# Mutating a nanobody against a Hyphomicrobiales DUF2190 family protein

The target is a DUF2190 family protein from Hyphomicrobiales.

Target sequence: MKTFIQDGQVVPMTAPAGGVTSGTAYLIGGVVVVAMQDAAVGAKFPAMVDGCMWLPKQPALAIAEGSVLYWDNTNKYLTTTTASNTKCGFAYNGGALAADAQIQIRLYAQSQ

Starting nanobody (VHH), numbered sequentially rather than by an antibody scheme: EVQLVESGGGLVQAGGSLRLSCVASGIDVSELIVAWYRQPPGNERDWVATILFSRLFYADSVKGRFTVSRDNAKNTLYLQMNSLEPEDTATYYCWDLMDNIWGQGTLVTVSS

This is the structural model for those sequences.
Amino acid sequence: MKTFIQDGQVVPMTAPAGGVTSGTAYLIGGVVVVAMQDAAVGAKFPAMVDGCMWLPKQPALAIAEGSVLYWDNTNKYLTTTTASNTKCGFAYNGGALAADAQIQIRLYAQSQ
Amino acid sequence: EVQLVESGGGLVQAGGSLRLSCVASGIDVSELIVAWYRQPPGNERDWVATILFSRLFYADSVKGRFTVSRDNAKNTLYLQMNSLEPEDTATYYCWDLMDNIWGQGTLVTVSS
Repeated sequence: MKTFIQDGQVVPMTAPAGGVTSGTAYLIGGVVVVAMQDAAVGAKFPAMVDGCMWLPKQPALAIAEGSVLYWDNTNKYLTTTTASNTKCGFAYNGGALAADAQIQIRLYAQSQ
Repeated sequence: EVQLVESGGGLVQAGGSLRLSCVASGIDVSELIVAWYRQPPGNERDWVATILFSRLFYADSVKGRFTVSRDNAKNTLYLQMNSLEPEDTATYYCWDLMDNIWGQGTLVTVSS
């Protein structure tokens, strides 16, 4: 599985409308999670809420290591733009060049 | 069978405070992942806050004003709402994300 580099805390969740695909990020109950397996709508699935992984990056955006990352649930990628996006981690292991399609993130669900 | 029951709603003046309760039965509240949602009159349910074990998440519209907490002895989750505004008027629901179970809701009306 190319998406997962280092596993973290995993919790059971119920798949939303449209189901979930392994390795894809989802915004559920205000929390960005990554599905660890495929599941049809209404089925339980293991959701990673902490860990290191590759996720899609906003095109043409260079991101430095350590940058705070936000999930753009409309465009389905990580960005550094805060408005209307959900904080979900930080750039890990070198960041990304503008041309890179993906970026390594340390996913974490922490607030306040 | 798992059940969630919200209470503590009522009429309150703008600027006031109110504490909502979500009493769980059939499951230990210490093991729950719970989101608070609210449904303004005539509108869809909006996410308010989530408690994920020791991690707390808040919608931007309530950050600094609302606090979630857990009382394991009473098997109860709380939503403390401070600095209430008329736009906080809604029916408030707690949602067990793990089991996909909703409470019946408690109405909060904030008068200007």

Nothing here is measured; every structure and every effect on binding is a computed prediction.

## Variant 1: N100→G

Binder N100, in CDR3, rests against target T14. Versus the parent sequence, here the starting nanobody, N100→G is predicted to bind better, and it is carried forward.

G100 hydrogen-bonds to target T14 through its backbone. Glycine's conformational freedom probably lets the loop bring its main chain within reach.

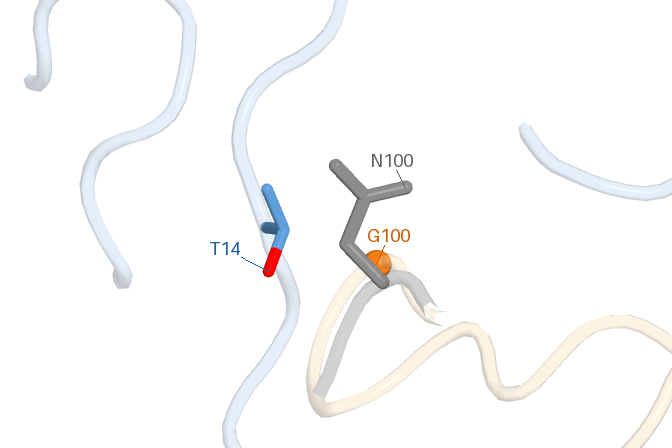
N100→G beside target T14, with the old side chain in gray, the new residue in orange and the target in blue. Throughout, dashed lines are the polar contacts of just the one model drawn; some don't hold up in repeat predictions, and the text doesn't count them.

## Variant 2: F53→Y and R55→H

In CDR2, F53 contacts target Q9 and V11, while R55 forms a salt bridge with target D50 and hydrogen-bonds to the target V49 backbone. This variant is predicted to be a far weaker binder than the parent sequence and is dropped.

No reliable binding geometry emerges. Histidine, shorter and mostly neutral, may lose the salt bridge, but the tyrosine could also contribute.

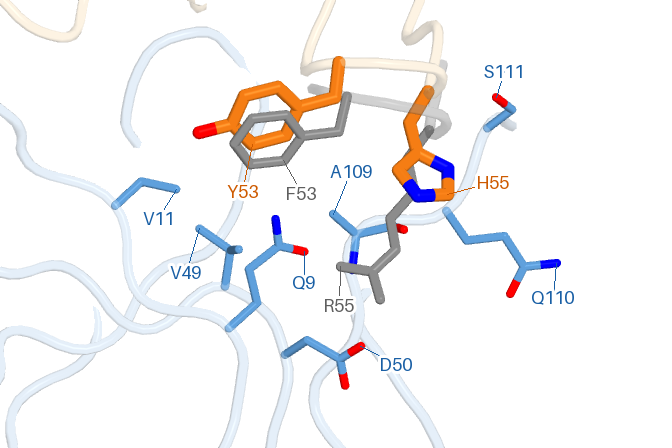
F53→Y and R55→H near target Q9, V11, V49 and D50.

## Variant 3: F53→L and G100→R

Binder F53 lies against target Q9 and V11, and the G100 backbone bonds to target T14. Upon F53→L and G100→R, the complex is expected to form far less readily, so the parent stays.

The binder cannot be placed with confidence. Arginine may undo the flexibility that glycine brought, though this pair cannot separate the two mutations.

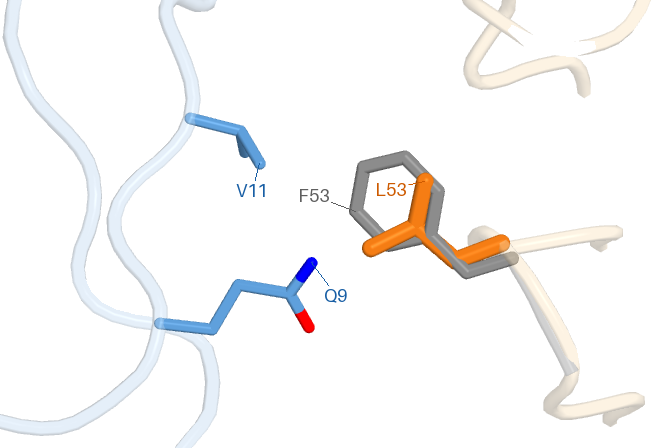
F53→L overlaid on the parent pose, with target Q9 and V11.

## Variant 4: F57→D

F57 in CDR2 leans on target V31. With F57→D, the binder is predicted to grip the target far worse, and the mutation is discarded.

There is no dependable pose to inspect. A carboxylate beside valine would probably give up water without gaining a partner, besides losing the ring's hydrophobic contact.

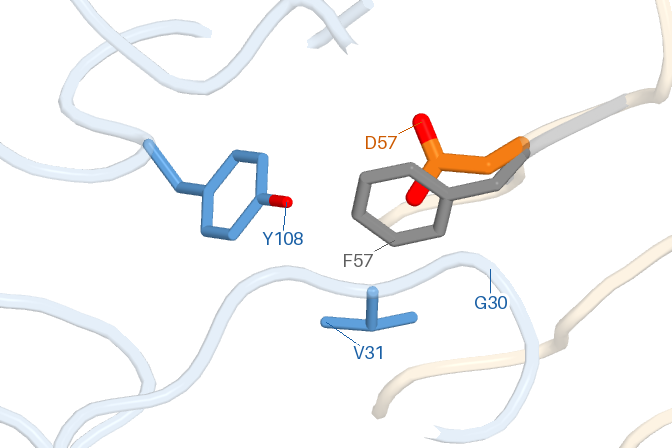
F57→D overlaid on the parent pose, with target G30, V31 and Y108.

## Variant 5: F57→L and D99→N

Binder F57 contacts target V31, and D99 in CDR3 forms a salt bridge with target K44. Versus the parent sequence, the double mutant is predicted to bind better and becomes the new parent.

L57 now sits against target A109 and Q110, and N99 holds target K44 by a hydrogen bond. Binder Y37 gains a hydrogen bond to the target G29 backbone, and the binder Y58 backbone bonds to target S111 and Q112. In exchange, binder L52 and R55 lose their contacts with target V49, and F53 loses target Q9. The smaller leucine may let the target's C-terminal tail settle along CDR2, but neither mutation is tested alone.

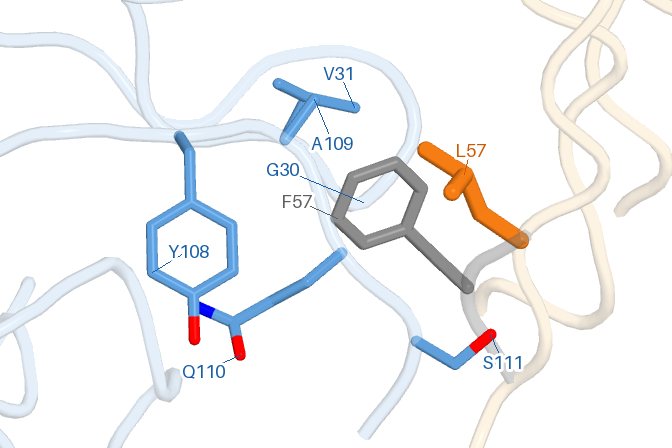
F57→L among target V31, A109, Q110 and their neighbors.

## Variant 6: A35→L

A35 in CDR1 only grazes target G29. The A35→L variant is computed to be a far weaker binder than the parent sequence and is not kept.

Its placement is uncertain. A light contact need not mean spare room, and leucine probably crowds the target loop or the binder's own side chains.

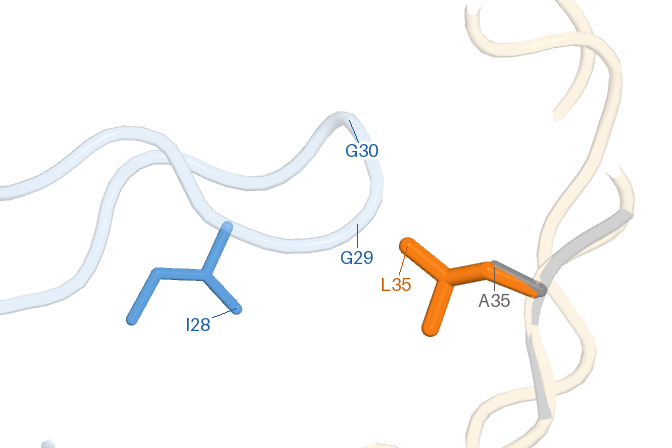
A35→L overlaid on the parent pose, with target I28, G29 and G30.

## Variant 7: R55→H and A59→S

Binder R55 now hydrogen-bonds to target Q9 and the A109 backbone while pairing with target D50. A59, also in CDR2, just brushes target Q112. Upon these mutations, the complex is predicted to form less readily, and the parent stands.

H55 touches target A109 and hydrogen-bonds to S111 but makes no salt bridge, and S59 has no lasting contact. Binder L52 picks up target V31, while binder Y58 and D60 release the tail. The lost charge pair and looser tail plausibly outweigh the gains.

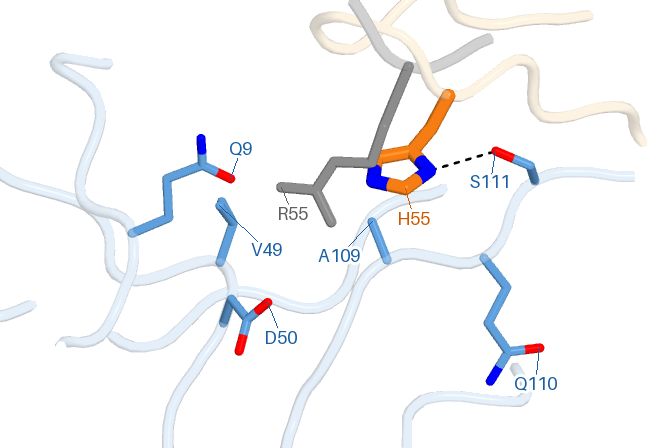
R55→H near target Q9, D50, A109 and S111.

## Variant 8: L97→F

L97 in CDR3 nestles against target I28 and G29, and its backbone hydrogen-bonds to that of target T14. With L97→F, the modelled grip on the target is far worse, so leucine stays.

No trustworthy pose results. Phenylalanine is also hydrophobic, which suggests that the trouble is the size and rigidity of its ring.

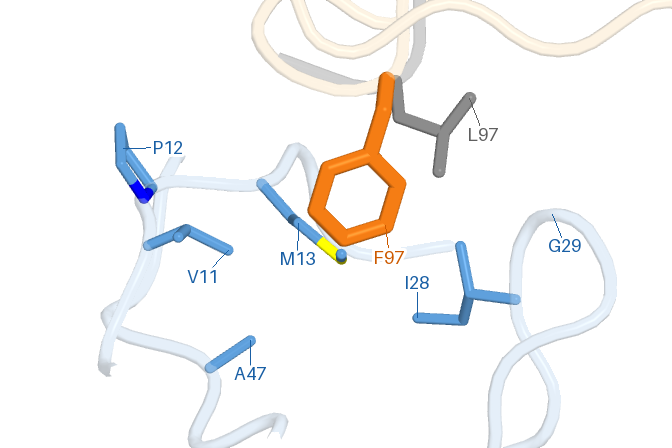
L97→F overlaid on the parent pose, near target M13, I28 and G29.

## Variant 9: L97→Y and G100→Y

Both CDR3 residues bond to target T14 through their backbones, and L97 also contacts target I28 and G29. Versus the parent sequence, the pair is predicted to bind far worse and is rejected.

The binding geometry is unresolved. Either tyrosine could be responsible, since one puts a ring at 97 again and the other removes the favored glycine.

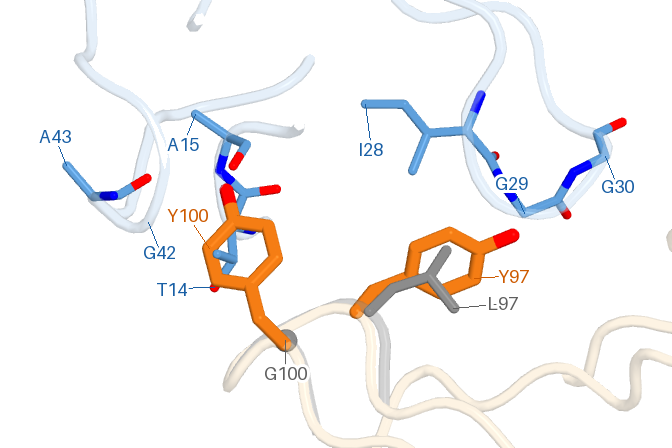
L97→Y and G100→Y overlaid on the parent pose, near target T14, I28 and G29.

## Variant 10: Y58→R

Y58 in CDR2 uses its backbone to hydrogen-bond with target S111 and Q112. The Y58→R variant is expected to be a far weaker binder than the parent sequence and is set aside.

The binder shifts on the target. R58 bonds to the target Q112 backbone, but binder D60 and K63 lose Q112, and R55 loses its salt bridge to target D50. Tyrosine may help maintain the geometry these neighbors depend on.

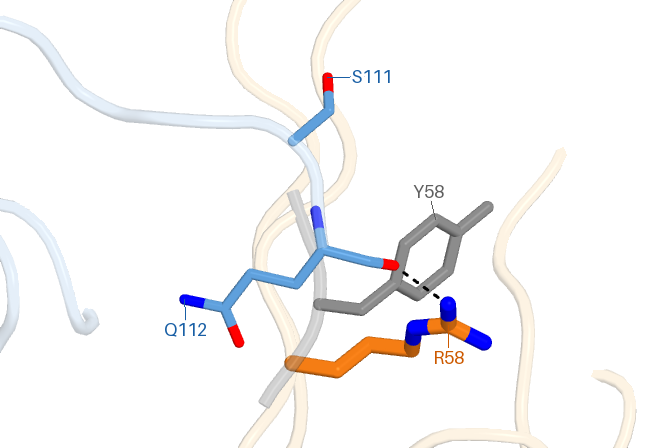
Y58→R beside target S111 and Q112.

## Variant 11: L57→I

Binder L57 lies against target A109 and Q110. Upon L57→I, the complex is predicted to form less readily, so leucine is retained.

I57 touches the same residues, so the contacts do not explain the loss. Branching closer to the backbone may simply fit less well.

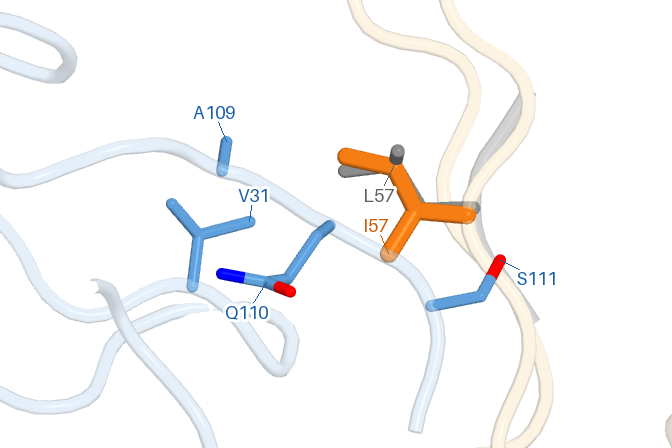
L57→I with target V31, A109, Q110 and S111.

## Variant 12: Y58→I

The binder Y58 backbone holds target S111 and Q112. With Y58→I, the binder is computed to grip the target far worse, and the parent is unchanged.

I58 keeps the bond to target S111 but not to Q112, which also loses its contact with binder D60. Together with Y58→R, this suggests that a side chain can matter even when its residue binds through the backbone.

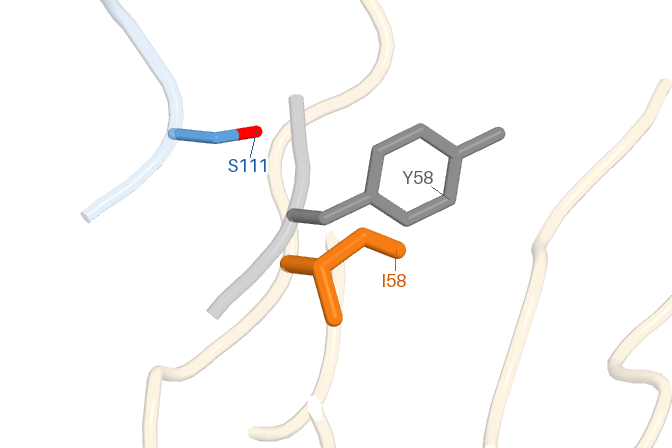
Y58→I beside target S111.

## Variant 13: I33→T and F53→H

I33 in CDR1 and F53 in CDR2 both press on target V11. Versus the parent sequence, this pair is predicted to bind far worse and is dropped.

The complex has no well-defined arrangement. Both replacements are more polar, so together they probably weaken the hydrophobic cover over the valine.

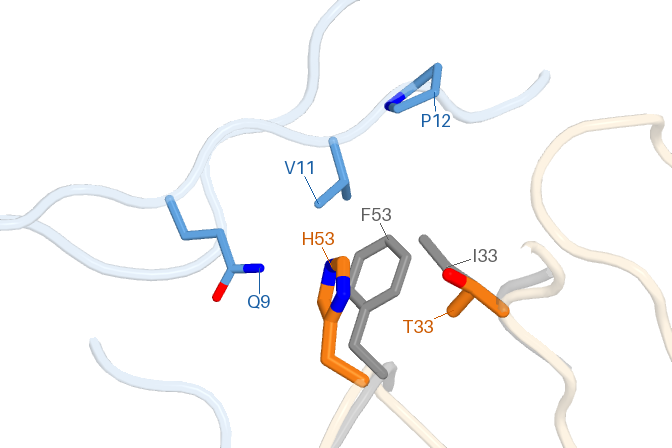
I33→T and F53→H overlaid on the parent pose, with target Q9, V11 and P12.

## Variant 14: I33→Y and L57→Y

Binder I33 meets target V11, and L57 meets target A109 and Q110. The double tyrosine variant is a far weaker predicted binder than the parent sequence, and neither mutation is kept.

New contacts cannot be assigned reliably. Added bulk or a buried hydroxyl at either site is a plausible cause.

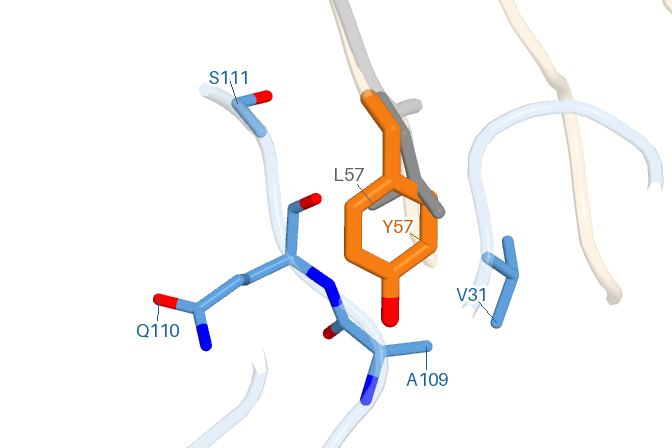
L57→Y overlaid on the parent pose, near target V31, A109 and Q110.

## Variant 15: A35→T and L52→M

Binder A35 makes only glancing contact with target G29, as does CDR2 residue L52 with target V49 and A109. Upon A35→T and L52→M, the complex is expected to form far less readily, so the parent stays.

No convincing pose is found. The result fits a shortage of space at 35, although methionine may share the blame.

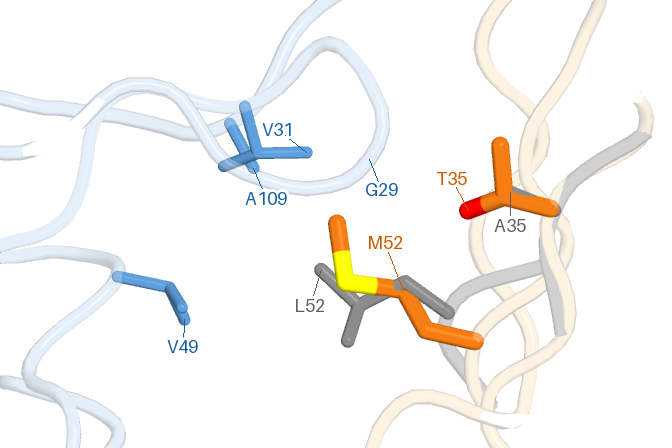
A35→T and L52→M overlaid on the parent pose, with target G29, V31, V49 and A109.

## Variant 16: R55→K and L57→W

Binder R55 links target Q9, D50 and A109, while L57 sits on target A109 and Q110. With R55→K and L57→W, the predicted grip is far worse, and both are discarded.

The pose is too uncertain to interpret. Lysine keeps the charge but lacks arginine's broad hydrogen-bonding head, and tryptophan may obstruct the target's tail.

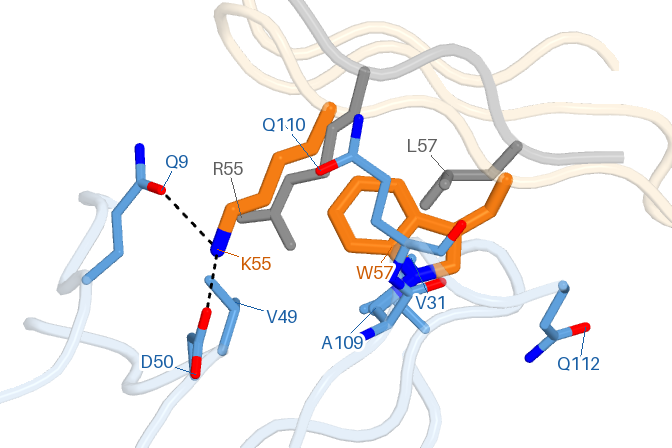
R55→K and L57→W near target Q9, D50, A109 and Q110.

## Variant 17: L97→Q

Binder L97 contacts target I28 and G29 and pairs backbones with target T14. Versus the parent sequence, L97→Q is predicted to bind far worse and is not carried forward.

Q97 keeps the T14 bond, touches target M13 and I28, and adds a hydrogen bond to the I28 backbone, so the contacts alone do not account for the drop. Burying an amide among nonpolar side chains may cost more than the new bond repays.

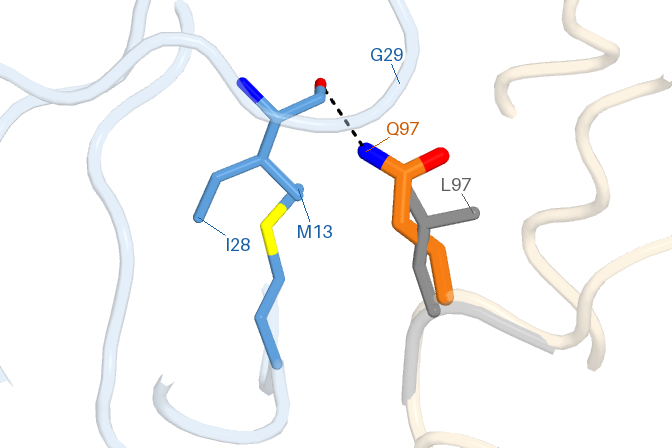
L97→Q with target M13, I28 and G29.

## Variant 18: T50→L and W95→L

T50 in CDR2 hydrogen-bonds to the target G29 backbone, and W95 in CDR3 rests on target I28. This variant is modelled as a far weaker binder than the parent sequence and is rejected.

It has no reliable placement. Losing the threonine hydroxyl, the broad tryptophan surface or both probably loosens the hold on this part of the target.

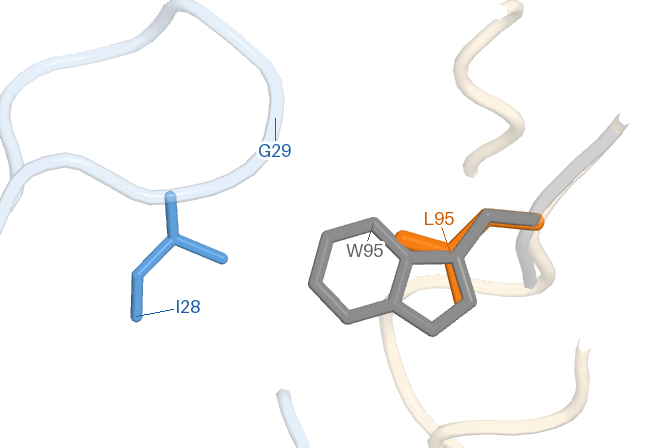
W95→L overlaid on the parent pose, with target I28 and G29.

## Variant 19: F53→L and S54→E

Binder F53 touches target V11, while its CDR2 neighbor S54 has no persistent target contact. Upon F53→L and S54→E, the complex is predicted to form more readily, and both are kept.

L53 contacts target Q9 as well as V11, and binder L52 regains target V49. E54 finds no stable partner. Leucine may let the loop sit closer, but an indirect effect of the glutamate cannot be excluded. The result also points to G100→R as the problem in variant 3, although the parent sequence differs.

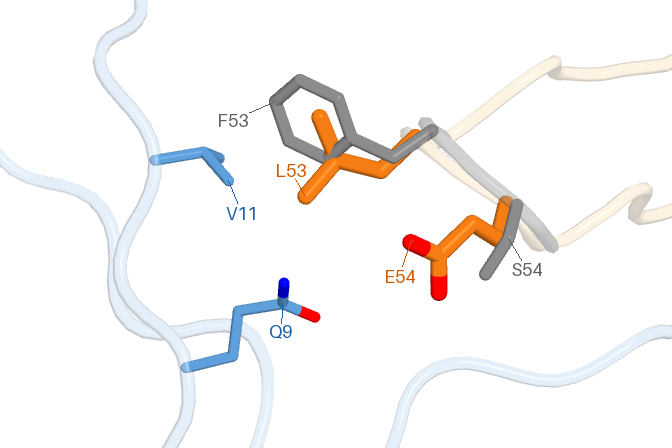
F53→L and S54→E beside target Q9 and V11.

## The resulting design

Variant 19 is the best design overall. It carries F53→L, S54→E, F57→L, D99→N and N100→G, has a confidently modelled interface, and is predicted to bind far better than the starting nanobody.

Final sequence: EVQLVESGGGLVQAGGSLRLSCVASGIDVSELIVAWYRQPPGNERDWVATILLERLLYADSVKGRFTVSRDNAKNTLYLQMNSLEPEDTATYYCWDLMNGIWGQGTLVTVSS

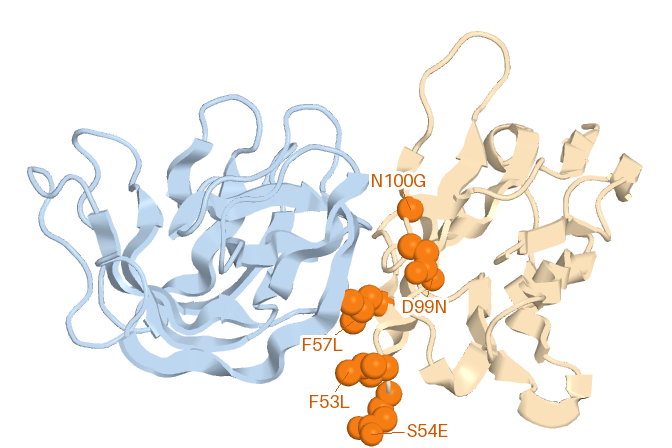
The whole final complex, with the target in pale blue, the binder in pale orange and side chains that differ from the start as orange spheres.

## What this target wants from a binder

The predictions favor a close fit around target I28, G29 and G30. Binder Y37, W47 and T50 hydrogen-bond to the G29 backbone, while W95 and L97 cover I28. Leucine is preferred at 97 over both phenylalanine and glutamine, and position 35 appears to need something as small as alanine.

Along the target strand from Q9 to T14, the best model uses aliphatic binder residues I33, L52 and L53 around target V11, with binder M98 on target P12. The CDR3 backbone bonds to target T14, with glycine favored at 100. Neutral N99 serves as a partner for target K44, so that salt bridge seems dispensable.

At target D50 and the tail from A109 to Q112, the predictions favor arginine at binder position 55, leucine at 57 and tyrosine at 58, supported by framework D60 and K63. The case for arginine is less direct, because it is only ever replaced alongside another mutation.

The things to avoid, on these predictions, are extra bulk at 35 or 97, a polar side chain at 97, aspartate or even isoleucine at 57, and replacing Y58 just because its hydrogen bonds come from the backbone. At positions that touch the target, the retained mutations all keep or reduce side-chain size, which suggests that this surface rewards close backbone approach more than added bulk.